Q: The target is a TraR/DksA family transcriptional regulator from Bacteroidota, and the binder is an antibody Fv, numbered sequentially along each chain.
Target sequence: MKKTTDEIRLKVVAEIEKTEKTITKLEELSKPVTSTDAIGHVSRMNSINNDTVLAIPLNNAKIKLASLNKVMAQIGTDDFGKCLKCHKPIALGRILFRPQSLLCIKCAK
Starting binder, VH and VL: VH: EVQLVESGGGLVQPGGSLRLSCAASGFDLRYYLMSWVRQAPGKGLEWVATIVVLNDITYYLDSVKGRFTISRDSSKNTLYLQMNSLRAEDTAVYYCAPGIPTYLGYWGQGTLVTVSS VL: DIQMTQSPSSLSASVGDRVTITCKASQNIYNLLAWYQQKPGKAPKTLIYLASKLHTGVPSRFSGSGSGTDFTLTISSLQPEDFATYFCLQFYGISQTFGQGTKVEIK

Here is the predicted structure of the unmutated complex.
Amino acid sequence: MKKTTDEIRLKVVAEIEKTEKTITKLEELSKPVTSTDAIGHVSRMNSINNDTVLAIPLNNAKIKLASLNKVMAQIGTDDFGKCLKCHKPIALGRILFRPQSLLCIKCAK
Amino acid sequence: EVQLVESGGGLVQPGGSLRLSCAASGFDLRYYLMSWVRQAPGKGLEWVATIVVLNDITYYLDSVKGRFTISRDSSKNTLYLQMNSLRAEDTAVYYCAPGIPTYLGYWGQGTLVTVSS
Amino acid sequence: DIQMTQSPSSLSASVGDRVTITCKASQNIYNLLAWYQQKPGKAPKTLIYLASKLHTGVPSRFSGSGSGTDFTLTISSLQPEDFATYFCLQFYGISQTFGQGTKVEIK
């Protein structure tokens, strides 16, 4: 049976939505939190710590989004889902969960 | 926070050239699709071009293919539209907008291009 | 090319009216459609994406429905700030295509 490109498109759209929600949540948690009692100097350090802890997951989610945007734009073209090294199809699960990878799992080793 | 500032519009004669810029701040354009959309005075919206910033794949409105080139400089967080062989029907306000494959996000304020003798 | 046909081209309505704007695609675009609002002299603003999802900060009186080829934007109770031009935009094709717009005027 032939799997349609439209089924793949809908799965990529769902992953884009999930990733965008993750980015939004991480950005909300990363916003500076300023708390000033009448004469205090404190809250900025907590905000700085949160920004540091969340910077890696936020950057990873943004890279994933950019890669999913590229995948979505290429669905239905000859370039879609092909390994740069062996030119064989990349598994759909790898496209969805590691879209930044340009190589199939075998060639990525 | 998110800001897009288009510039480079102006009056130009038919056959002339202009280069539009869109300076982005508050986000990194490398993570998005970037588009130009135009609106002739008193008319509707028309998509002009999109660049997939990650790999520089570009798409164009048929009537501008070969005349317009969308590009970017990620180190300056800036989108460009090189417009050559301009025609009267290219007269419009040109907007830049970041997007994902399901919608366009914020739009800039636009820059007016007038193509007239 | 995917053509998007909006109707009506314009309408007059009173504050409090229910307003319905339609957009028809020349082929199946699934739910890959967004709605935009543009006020005179301003850039467009996203209202709805994926046919029915409200963009951040959009009032709940706006709703979108449809899939395939037929799509509807509804304003359940028109407010003074809703007098604007509304555009649909398809995201299925390589070339993105706007509808021609629907102007909503006070009367």
């Amino acid at each position: 049976m032939k799997k349609t490109t439209d089924e793949i498109r809908l799965k990529v759209v769902a992953e884009i939505e999930k990733t965008e929600k993750t980015i939004t949540k991480l950005e909300e948690l990363s916003k500076p939190v300023t708390s000033t009692d009448a004469i205090g100097h404190v809250s900025r350090m907590n905000s700085i710590n949160n920004d540091t802890v969340l910077a890696i997951p936020l950057n990873n989610a943004k890279i994933k989004l950019a890669s999913l945007n590229k995948v979505m734009a290429q669905i239905g073209t000859d370039d879609f889902g092909k390994c740069l090294k062996c030119h064989k199809p990349i598994a759909l699960g790898r496209i969805l969960f590691r879209p930044q990878s340009l190589l199939c799992i075998k060639c990525a080793k | 926070e998110v800001q897009l500032v288009e510039s480079g519009g102006g009056l130009v004669q038919p056959g002339g050239s202009l280069r539009l810029s869109c300076a982005a701040s508050g986000f990194d354009l490398r993570y998005y699709l970037m588009s130009w959309v135009r609106q002739a005075p008193g008319k509707g919206l028309e998509w002009v071009a999109t660049i997939v910033v990650l790999n520089d794949i570009t798409y164009y409105l048929d009537s501008v293919k070969g005349r317009f080139t969308i590009s970017r400089d990620s180190s300056k967080n800036t989108l460009y539209l090189q417009m050559n062989s301009l025609r009267a029907e290219d007269t419009a306000v040109y907007y830049c907008a970041p997007g994902i494959p399901t919608y366009l996000g914020y739009w800039g304020q636009g820059t007016l291009v007038t193509v007239s003798s | 090319d995917i053509q998007m046909t909006q109707s009506p081209s314009s309408l007059s309505a009173s504050v409090g009216d229910r307003v319905t704007i339609t957009c028809k695609a020349s082929q199946n675009i699934y739910n890959l459609l967004a709605w935009y609002q543009q006020k005179p002299g301003k850039a467009p603003k996203t209202l709805i994406y994926l046919a029915s999802k409200l963009h951040t900060g959009v009032p709940s009186r706006f709703s979108g429905s449809g899939s395939g080829t037929d799509f509807t934007l509804t304003i359940s109770s028109l407010q003074p700030e809703d007098f604007a031009t509304y555009f649909c935009l398809q995201f299925y094709g390589i070339s993105q295509t706007f509808g021609q717009g629907t102007k909503v005027e006070i009367k």
Every structure and every effect here is computed, by comparing modelled interfaces, and none is measured. I hope you don't mind my asking, but does Y31->L in VH reduce how well the binder holds onto the target?

A: Yes, the predicted hold is greatly reduced, so the starting design stays the incumbent. Y31 sits in CDR-H1, where its side chain H-bonds to target N59 and lies against K62, I63 and A66, while its backbone H-bonds to N69. The mutant gets no reliable placement, so its contacts are unknown. Leucine is smaller and has no aromatic ring, which probably leaves that surface poorly covered.

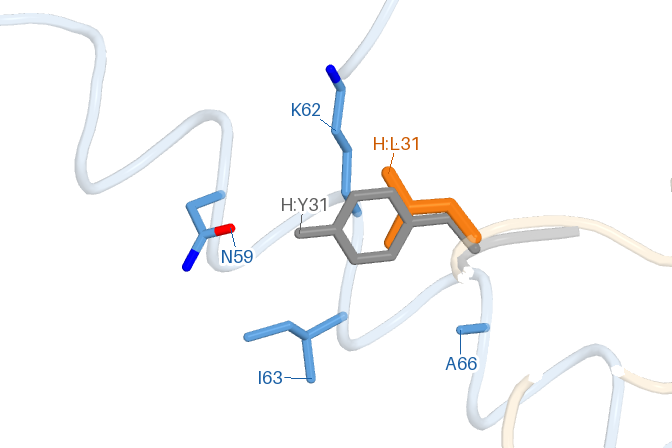
Close-up of VH Y31->L laid onto the earlier design's pose, with the old side chain gray, the new one orange and target residues N59, K62, I63 and A66 blue. Each close-up shows one of several predicted models, with close polar atoms joined by dashes; the description keeps to bonds found in a majority of the models.

Q: Is complex formation with the target favoured or disfavoured by Y32->I in VH together with Y30->L in VL?

A: Neither; predicted formation is about the same, and the incumbent stays. In CDR-H1, Y32 only grazes target L65 and N69, whereas I32 rests on N69 and K70. In CDR-L1, Y30 H-bonds to D6; L30 loses that bond but touches D6, R9 and L10. The binder also shifts: VH Y31 gives up N59, K62 and N69, while VL Y49 gains an H-bond to E20. The new nonpolar contacts may offset the lost polar ones, but the pair can't be separated.

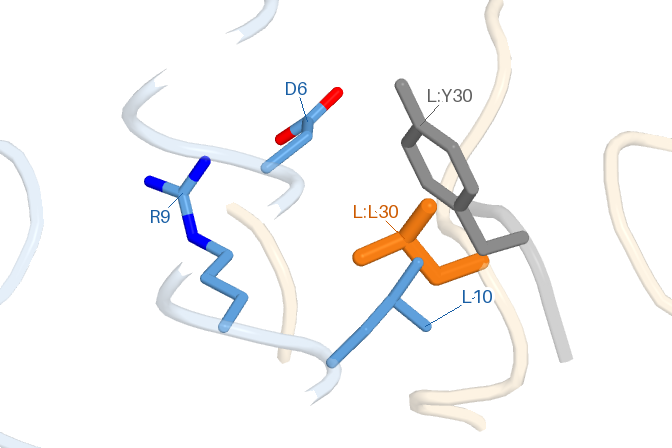
Close-up of VL Y30->L with target residues D6, R9 and L10.

Q: Hey, Y92->D in VL: good idea or bad idea for binding?

A: Bad idea; predicted binding drops a long way, and the incumbent is unchanged. Y92, in CDR-L3, H-bonds to target D6 and lies against R9. The mutant's own contacts can't be read with confidence. Aspartate is much smaller and puts a negative charge near the negative D6, a likely source of repulsion.

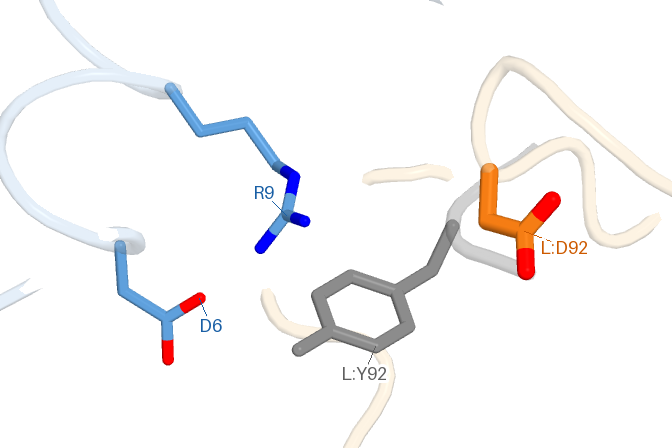
Close-up of VL Y92->D laid onto the earlier design's pose, with target residues D6 and R9.

Q: What is the expected binding outcome of I100->T in VH?

A: Probably much diminished binding, so the incumbent stands. I100 is in CDR-H3 and nestles against target L65 and N69. No dependable pose emerges for the mutant. Threonine is smaller and more polar, so it probably makes a poorer partner for L65.

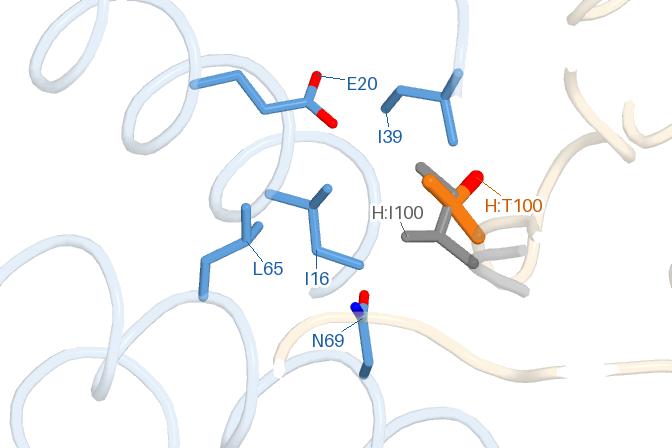
Close-up of VH I100->T with target residues I16, E20, I39, L65 and N69.

Q: True or false: I100->L in VH plus L32->F in VL strengthens binding to the target.

A: False; predicted binding gets far weaker, and the incumbent holds its place. I100 touches target L65 and N69, while L32, in CDR-L1, touches R9 and V13. Both replacements stay nonpolar, so loss of greasy character isn't the explanation. A change of shape or size may be, but the model gives no trustworthy contacts and the pair hides which change matters.

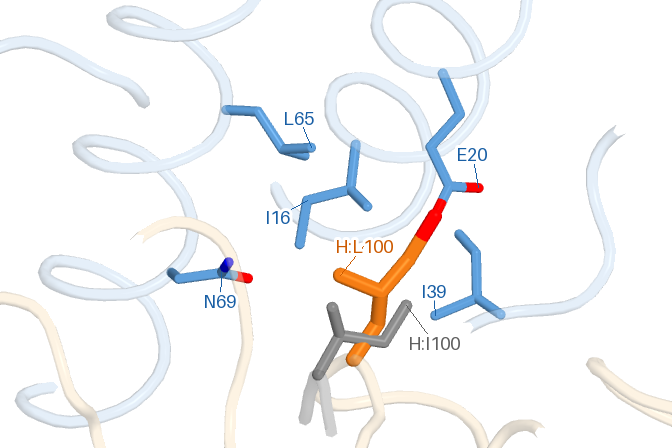
Close-up of VH I100->L with target residues I16, E20, I39, L65 and N69.

Q: I hope you don't mind my asking, but does L32->A in VL, on its own, reduce the hold on the target?

A: Yes, the predicted hold is greatly reduced; the incumbent doesn't change. L32 covers target R9 and V13 from CDR-L1. The mutant's placement is too uncertain to show what replaces those contacts. Alanine is nonpolar too, but much smaller, so it probably leaves a gap there.

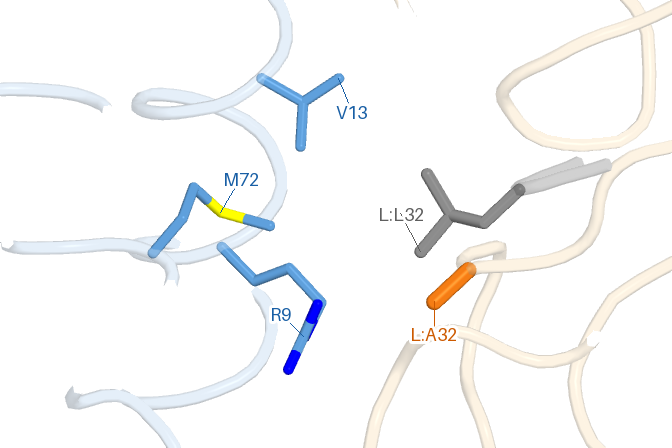
Close-up of VL L32->A with target residues R9, V13 and M72.

Q: Is complex formation favoured or disfavoured by Y31->H in VH?

A: Disfavoured, by prediction, though less severely than with Y31->L. The incumbent keeps Y31, with its contacts to target N59, K62, I63, A66 and N69. Histidine keeps an aromatic ring, but a smaller and more polar one, which probably covers this patch less well. The mutant's actual contacts remain unresolved.

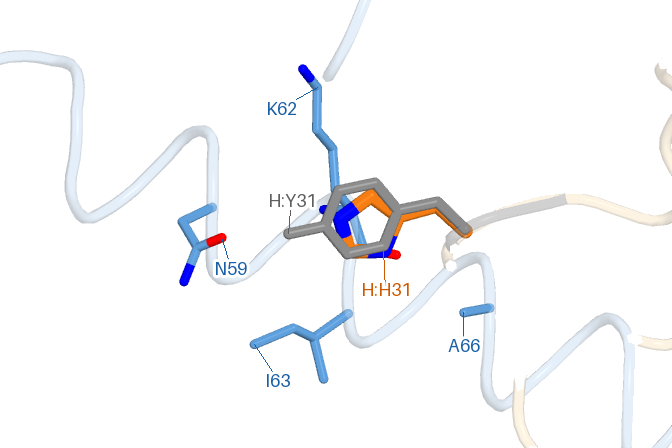
Close-up of VH Y31->H laid onto the earlier design's pose, with target residues N59, K62, I63 and A66.

Q: Hey, L33->Q with V52->W, both in VH: good idea or bad idea?

A: Bad idea; predicted binding drops sharply, and the incumbent remains. L33, in CDR-H1, meets target N69, and V52, in CDR-H2, meets K70. One change swaps a nonpolar side chain for a polar one; the other adds a great deal of bulk. Either could disturb the fit, but they come together and the mutant has no clear pose, so neither can be blamed.

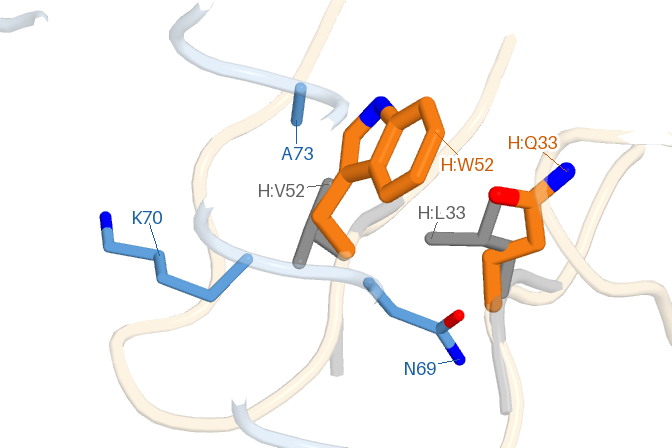
Close-up of VH V52->W and L33->Q with target residues N69, K70 and A73.

Q: What is the expected binding outcome of Y92->F in VL?

A: Probably much diminished binding, leaving the incumbent in place. Phenylalanine is tyrosine without the hydroxyl, so the ring that lies against target R9 survives but the side-chain H-bond to D6 cannot. That lost bond is the likely reason, although the mutant's pose is itself unreliable.

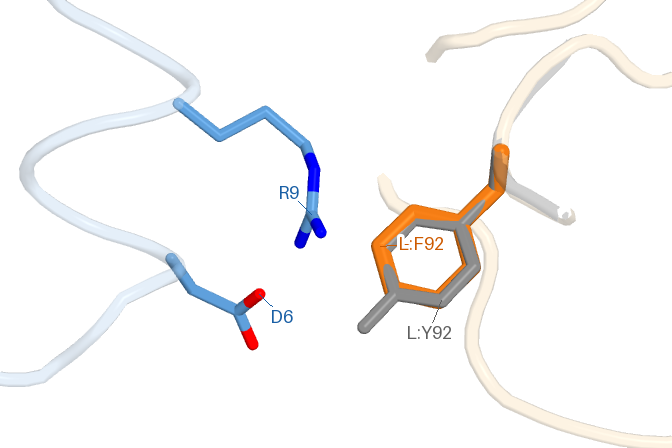
Close-up of VL Y92->F laid onto the earlier design's pose, with target residues D6 and R9.

Q: True or false: Y32->R in VH strengthens binding to the target.

A: True; predicted binding improves, and this mutant becomes the incumbent. Y32 only skims target L65 and N69, while R32 forms a salt bridge with E20. The positive charge opposite a glutamate is the likely benefit. The pose also moves: T102 gains an H-bond to E20, I100 reaches M72 and Y103 reaches K21, while Y31 loses its H-bond to N59 and P101 leaves I16 and N69.

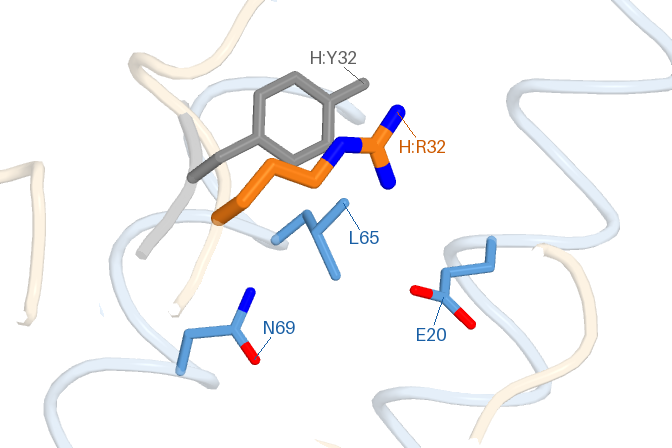
Close-up of VH Y32->R with target residues E20, L65 and N69.

Q: I hope you don't mind my asking, but does R32->Y with I100->V, both in VH, reduce the hold?

A: Yes, the predicted hold is greatly reduced, so the incumbent keeps R32 and I100. Tyrosine cannot supply the positive charge that pairs with target E20, and valine is slightly smaller than the isoleucine resting on M72. Both may contribute; the pair doesn't separate them, and the mutant's contacts are not resolved.

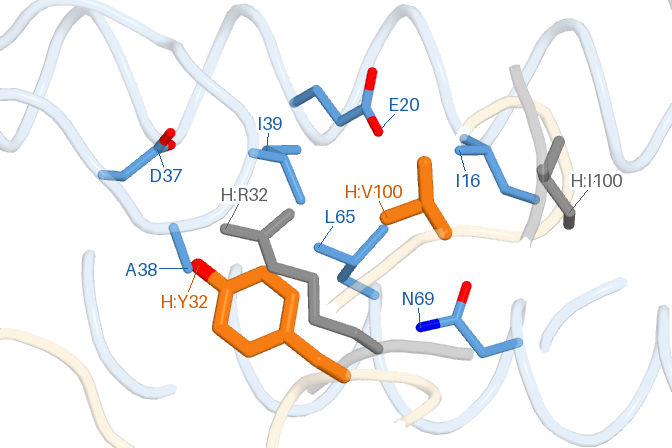
Close-up of VH R32->Y and I100->V with target residues I16, E20, D37, A38, I39, L65 and N69.

Q: Is complex formation favoured or disfavoured by D28->E with N55->D, both in VH?

A: Favoured, by prediction; both changes join Y32->R in the new incumbent. In CDR-H1, D28 has no lasting target contact, whereas E28 forms a salt bridge with K62. In CDR-H2, N55 already lies against K70, and D55 stays there and adds a salt bridge. Negative side chains facing two lysines probably explain the gain, though the share owed to each is unknown.

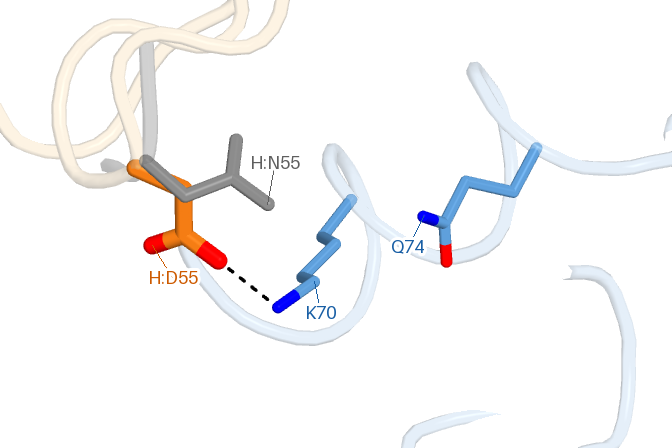
Close-up of VH N55->D with target residues K70 and Q74.

Q: Hey, Y31->V with R32->E, both in VH: good idea or bad idea?

A: Bad idea; predicted binding falls heavily, and the incumbent stays. Y31 now rests on target K62 and A66, with its backbone H-bonded to N69, while R32 pairs with E20 and touches L65. Valine is far smaller than tyrosine, and glutamate would set a negative charge near the negative E20. Either could hurt, but the pose is unclear and the two are not tested apart.

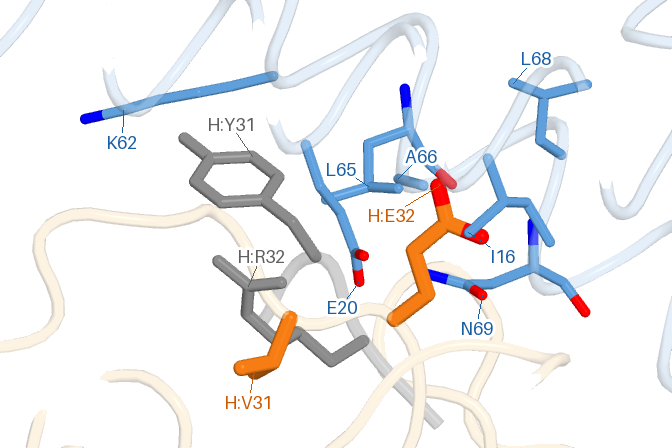
Close-up of VH R32->E and Y31->V laid onto the earlier design's pose, with target residues I16, E20, K62, L65, A66, L68 and N69.

Q: What is the expected binding outcome of I94->F in VL?

A: Probably much diminished binding, so the incumbent is untouched. I94, in CDR-L3, sits against target A73, and F94 finds no lasting contact. Over in VH, L33 also loses A73, and Y103 loses K21 and its backbone H-bond to E20. The larger phenylalanine probably doesn't fit beside A73.

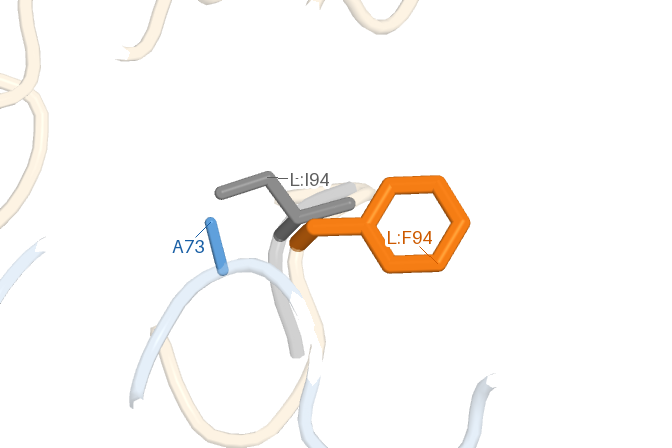
Close-up of VL I94->F with target residue A73.

Q: True or false: L104->F in VH strengthens binding.

A: False; predicted binding is essentially unchanged, and the incumbent keeps L104. This CDR-H3 residue lies against target E20, and F104 does the same while adding a backbone H-bond to it. T102 gains E17, but L33 loses A73. Both side chains are large and nonpolar, which may be why the swap is tolerated.

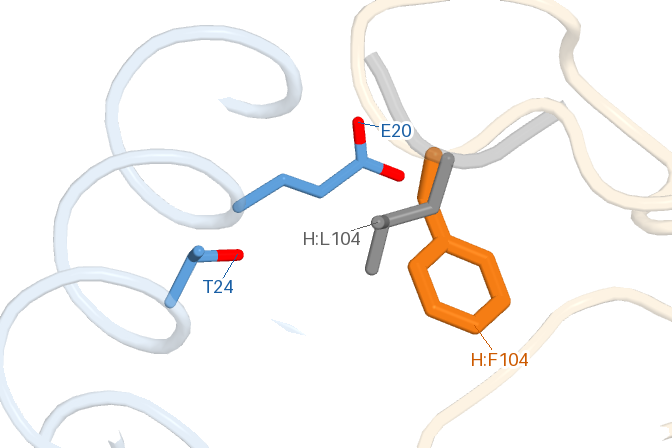
Close-up of VH L104->F with target residues E20 and T24.

Q: I hope you don't mind my asking, but does E28->T with D55->S, both in VH, reduce the hold?

A: Yes, the predicted hold is greatly reduced, and the incumbent keeps both acids. T28 has no lasting contact, and S55 still touches target K70 but without a salt bridge. Neither new side chain is charged, so the pairings with K62 and K70 both vanish, the likely reason. Nearby, L33 loses A73 and V52 trades K70 for N69. Again, the two effects can't be split.

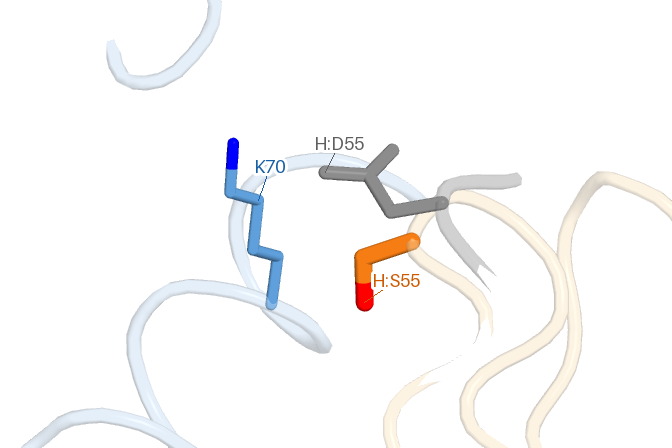
Close-up of VH D55->S with target residue K70.

Q: Is complex formation favoured or disfavoured by K53->E with Y92->S, both in VL?

A: Disfavoured, by prediction, and plainly so; the incumbent stays. In CDR-L2, K53 forms a salt bridge with target E17, whereas E53 places like charge beside it. Y92 H-bonds to D6 and R9 through its side chain, and S92 keeps only the backbone H-bond to R9. Lost charge pairing and lost side-chain contact both probably count, in unknown proportion.

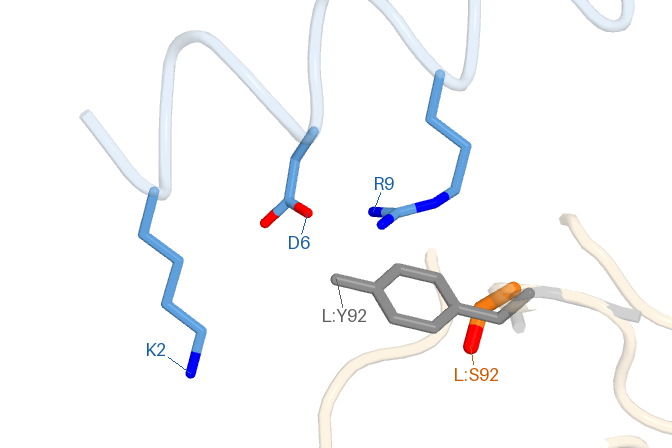
Close-up of VL Y92->S with target residues K2, D6 and R9.

Q: Which design is best overall, then?

A: The incumbent with Y32->R, D28->E and N55->D, all in VH; VL is as it began. It is predicted to bind far better than the start, though its modelled interface earns only moderate confidence.
Best design, VH and VL: VH: EVQLVESGGGLVQPGGSLRLSCAASGFELRYRLMSWVRQAPGKGLEWVATIVVLDDITYYLDSVKGRFTISRDSSKNTLYLQMNSLRAEDTAVYYCAPGIPTYLGYWGQGTLVTVSS VL: DIQMTQSPSSLSASVGDRVTITCKASQNIYNLLAWYQQKPGKAPKTLIYLASKLHTGVPSRFSGSGSGTDFTLTISSLQPEDFATYFCLQFYGISQTFGQGTKVEIK

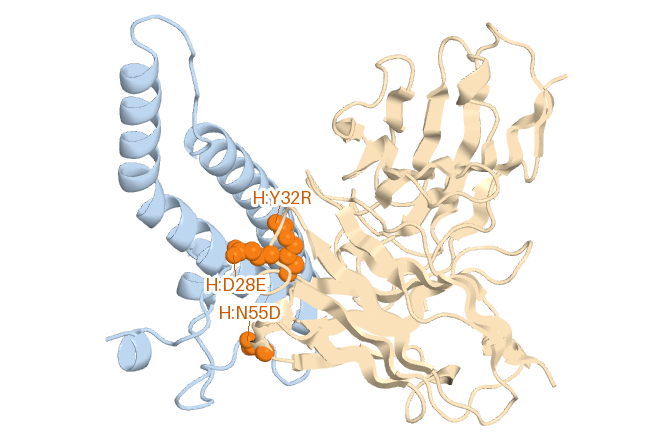
The whole final complex, with the target pale blue, the binder pale orange and the side chains that differ from the start as orange spheres.

Q: So what does this target want from a binder?

A: The predictions favour charges that answer its own. Acids at VH 28 and 55 face target K62 and K70; they arrive together and are removed together, so their separate worth is open. R32 in VH faces E20, and K53 in VL faces E17. The risk is like charge: glutamate at either position accompanies a loss, though always alongside a second change.

Between the charges, the predictions favour well-fitted bulk. VH 31 wants tyrosine: leucine and histidine each lose alone. VH 100 wants isoleucine, since threonine fails alone and leucine and valine fail in pairs. VL 32 wants leucine, as alanine is too small, and phenylalanine fails only in company. VL 94 wants isoleucine rather than phenylalanine, while VH 104 accepts either leucine or phenylalanine.

VL 92 wants tyrosine, with both its ring and its hydroxyl, near D6 and R9. VL 30 looks more forgiving, though its leucine is tried only alongside a second change. L33 and V52 in VH are best left alone until each is tested singly. Y59 and Y103 in VH also touch the target, at A73 and around E20, but no change tests them.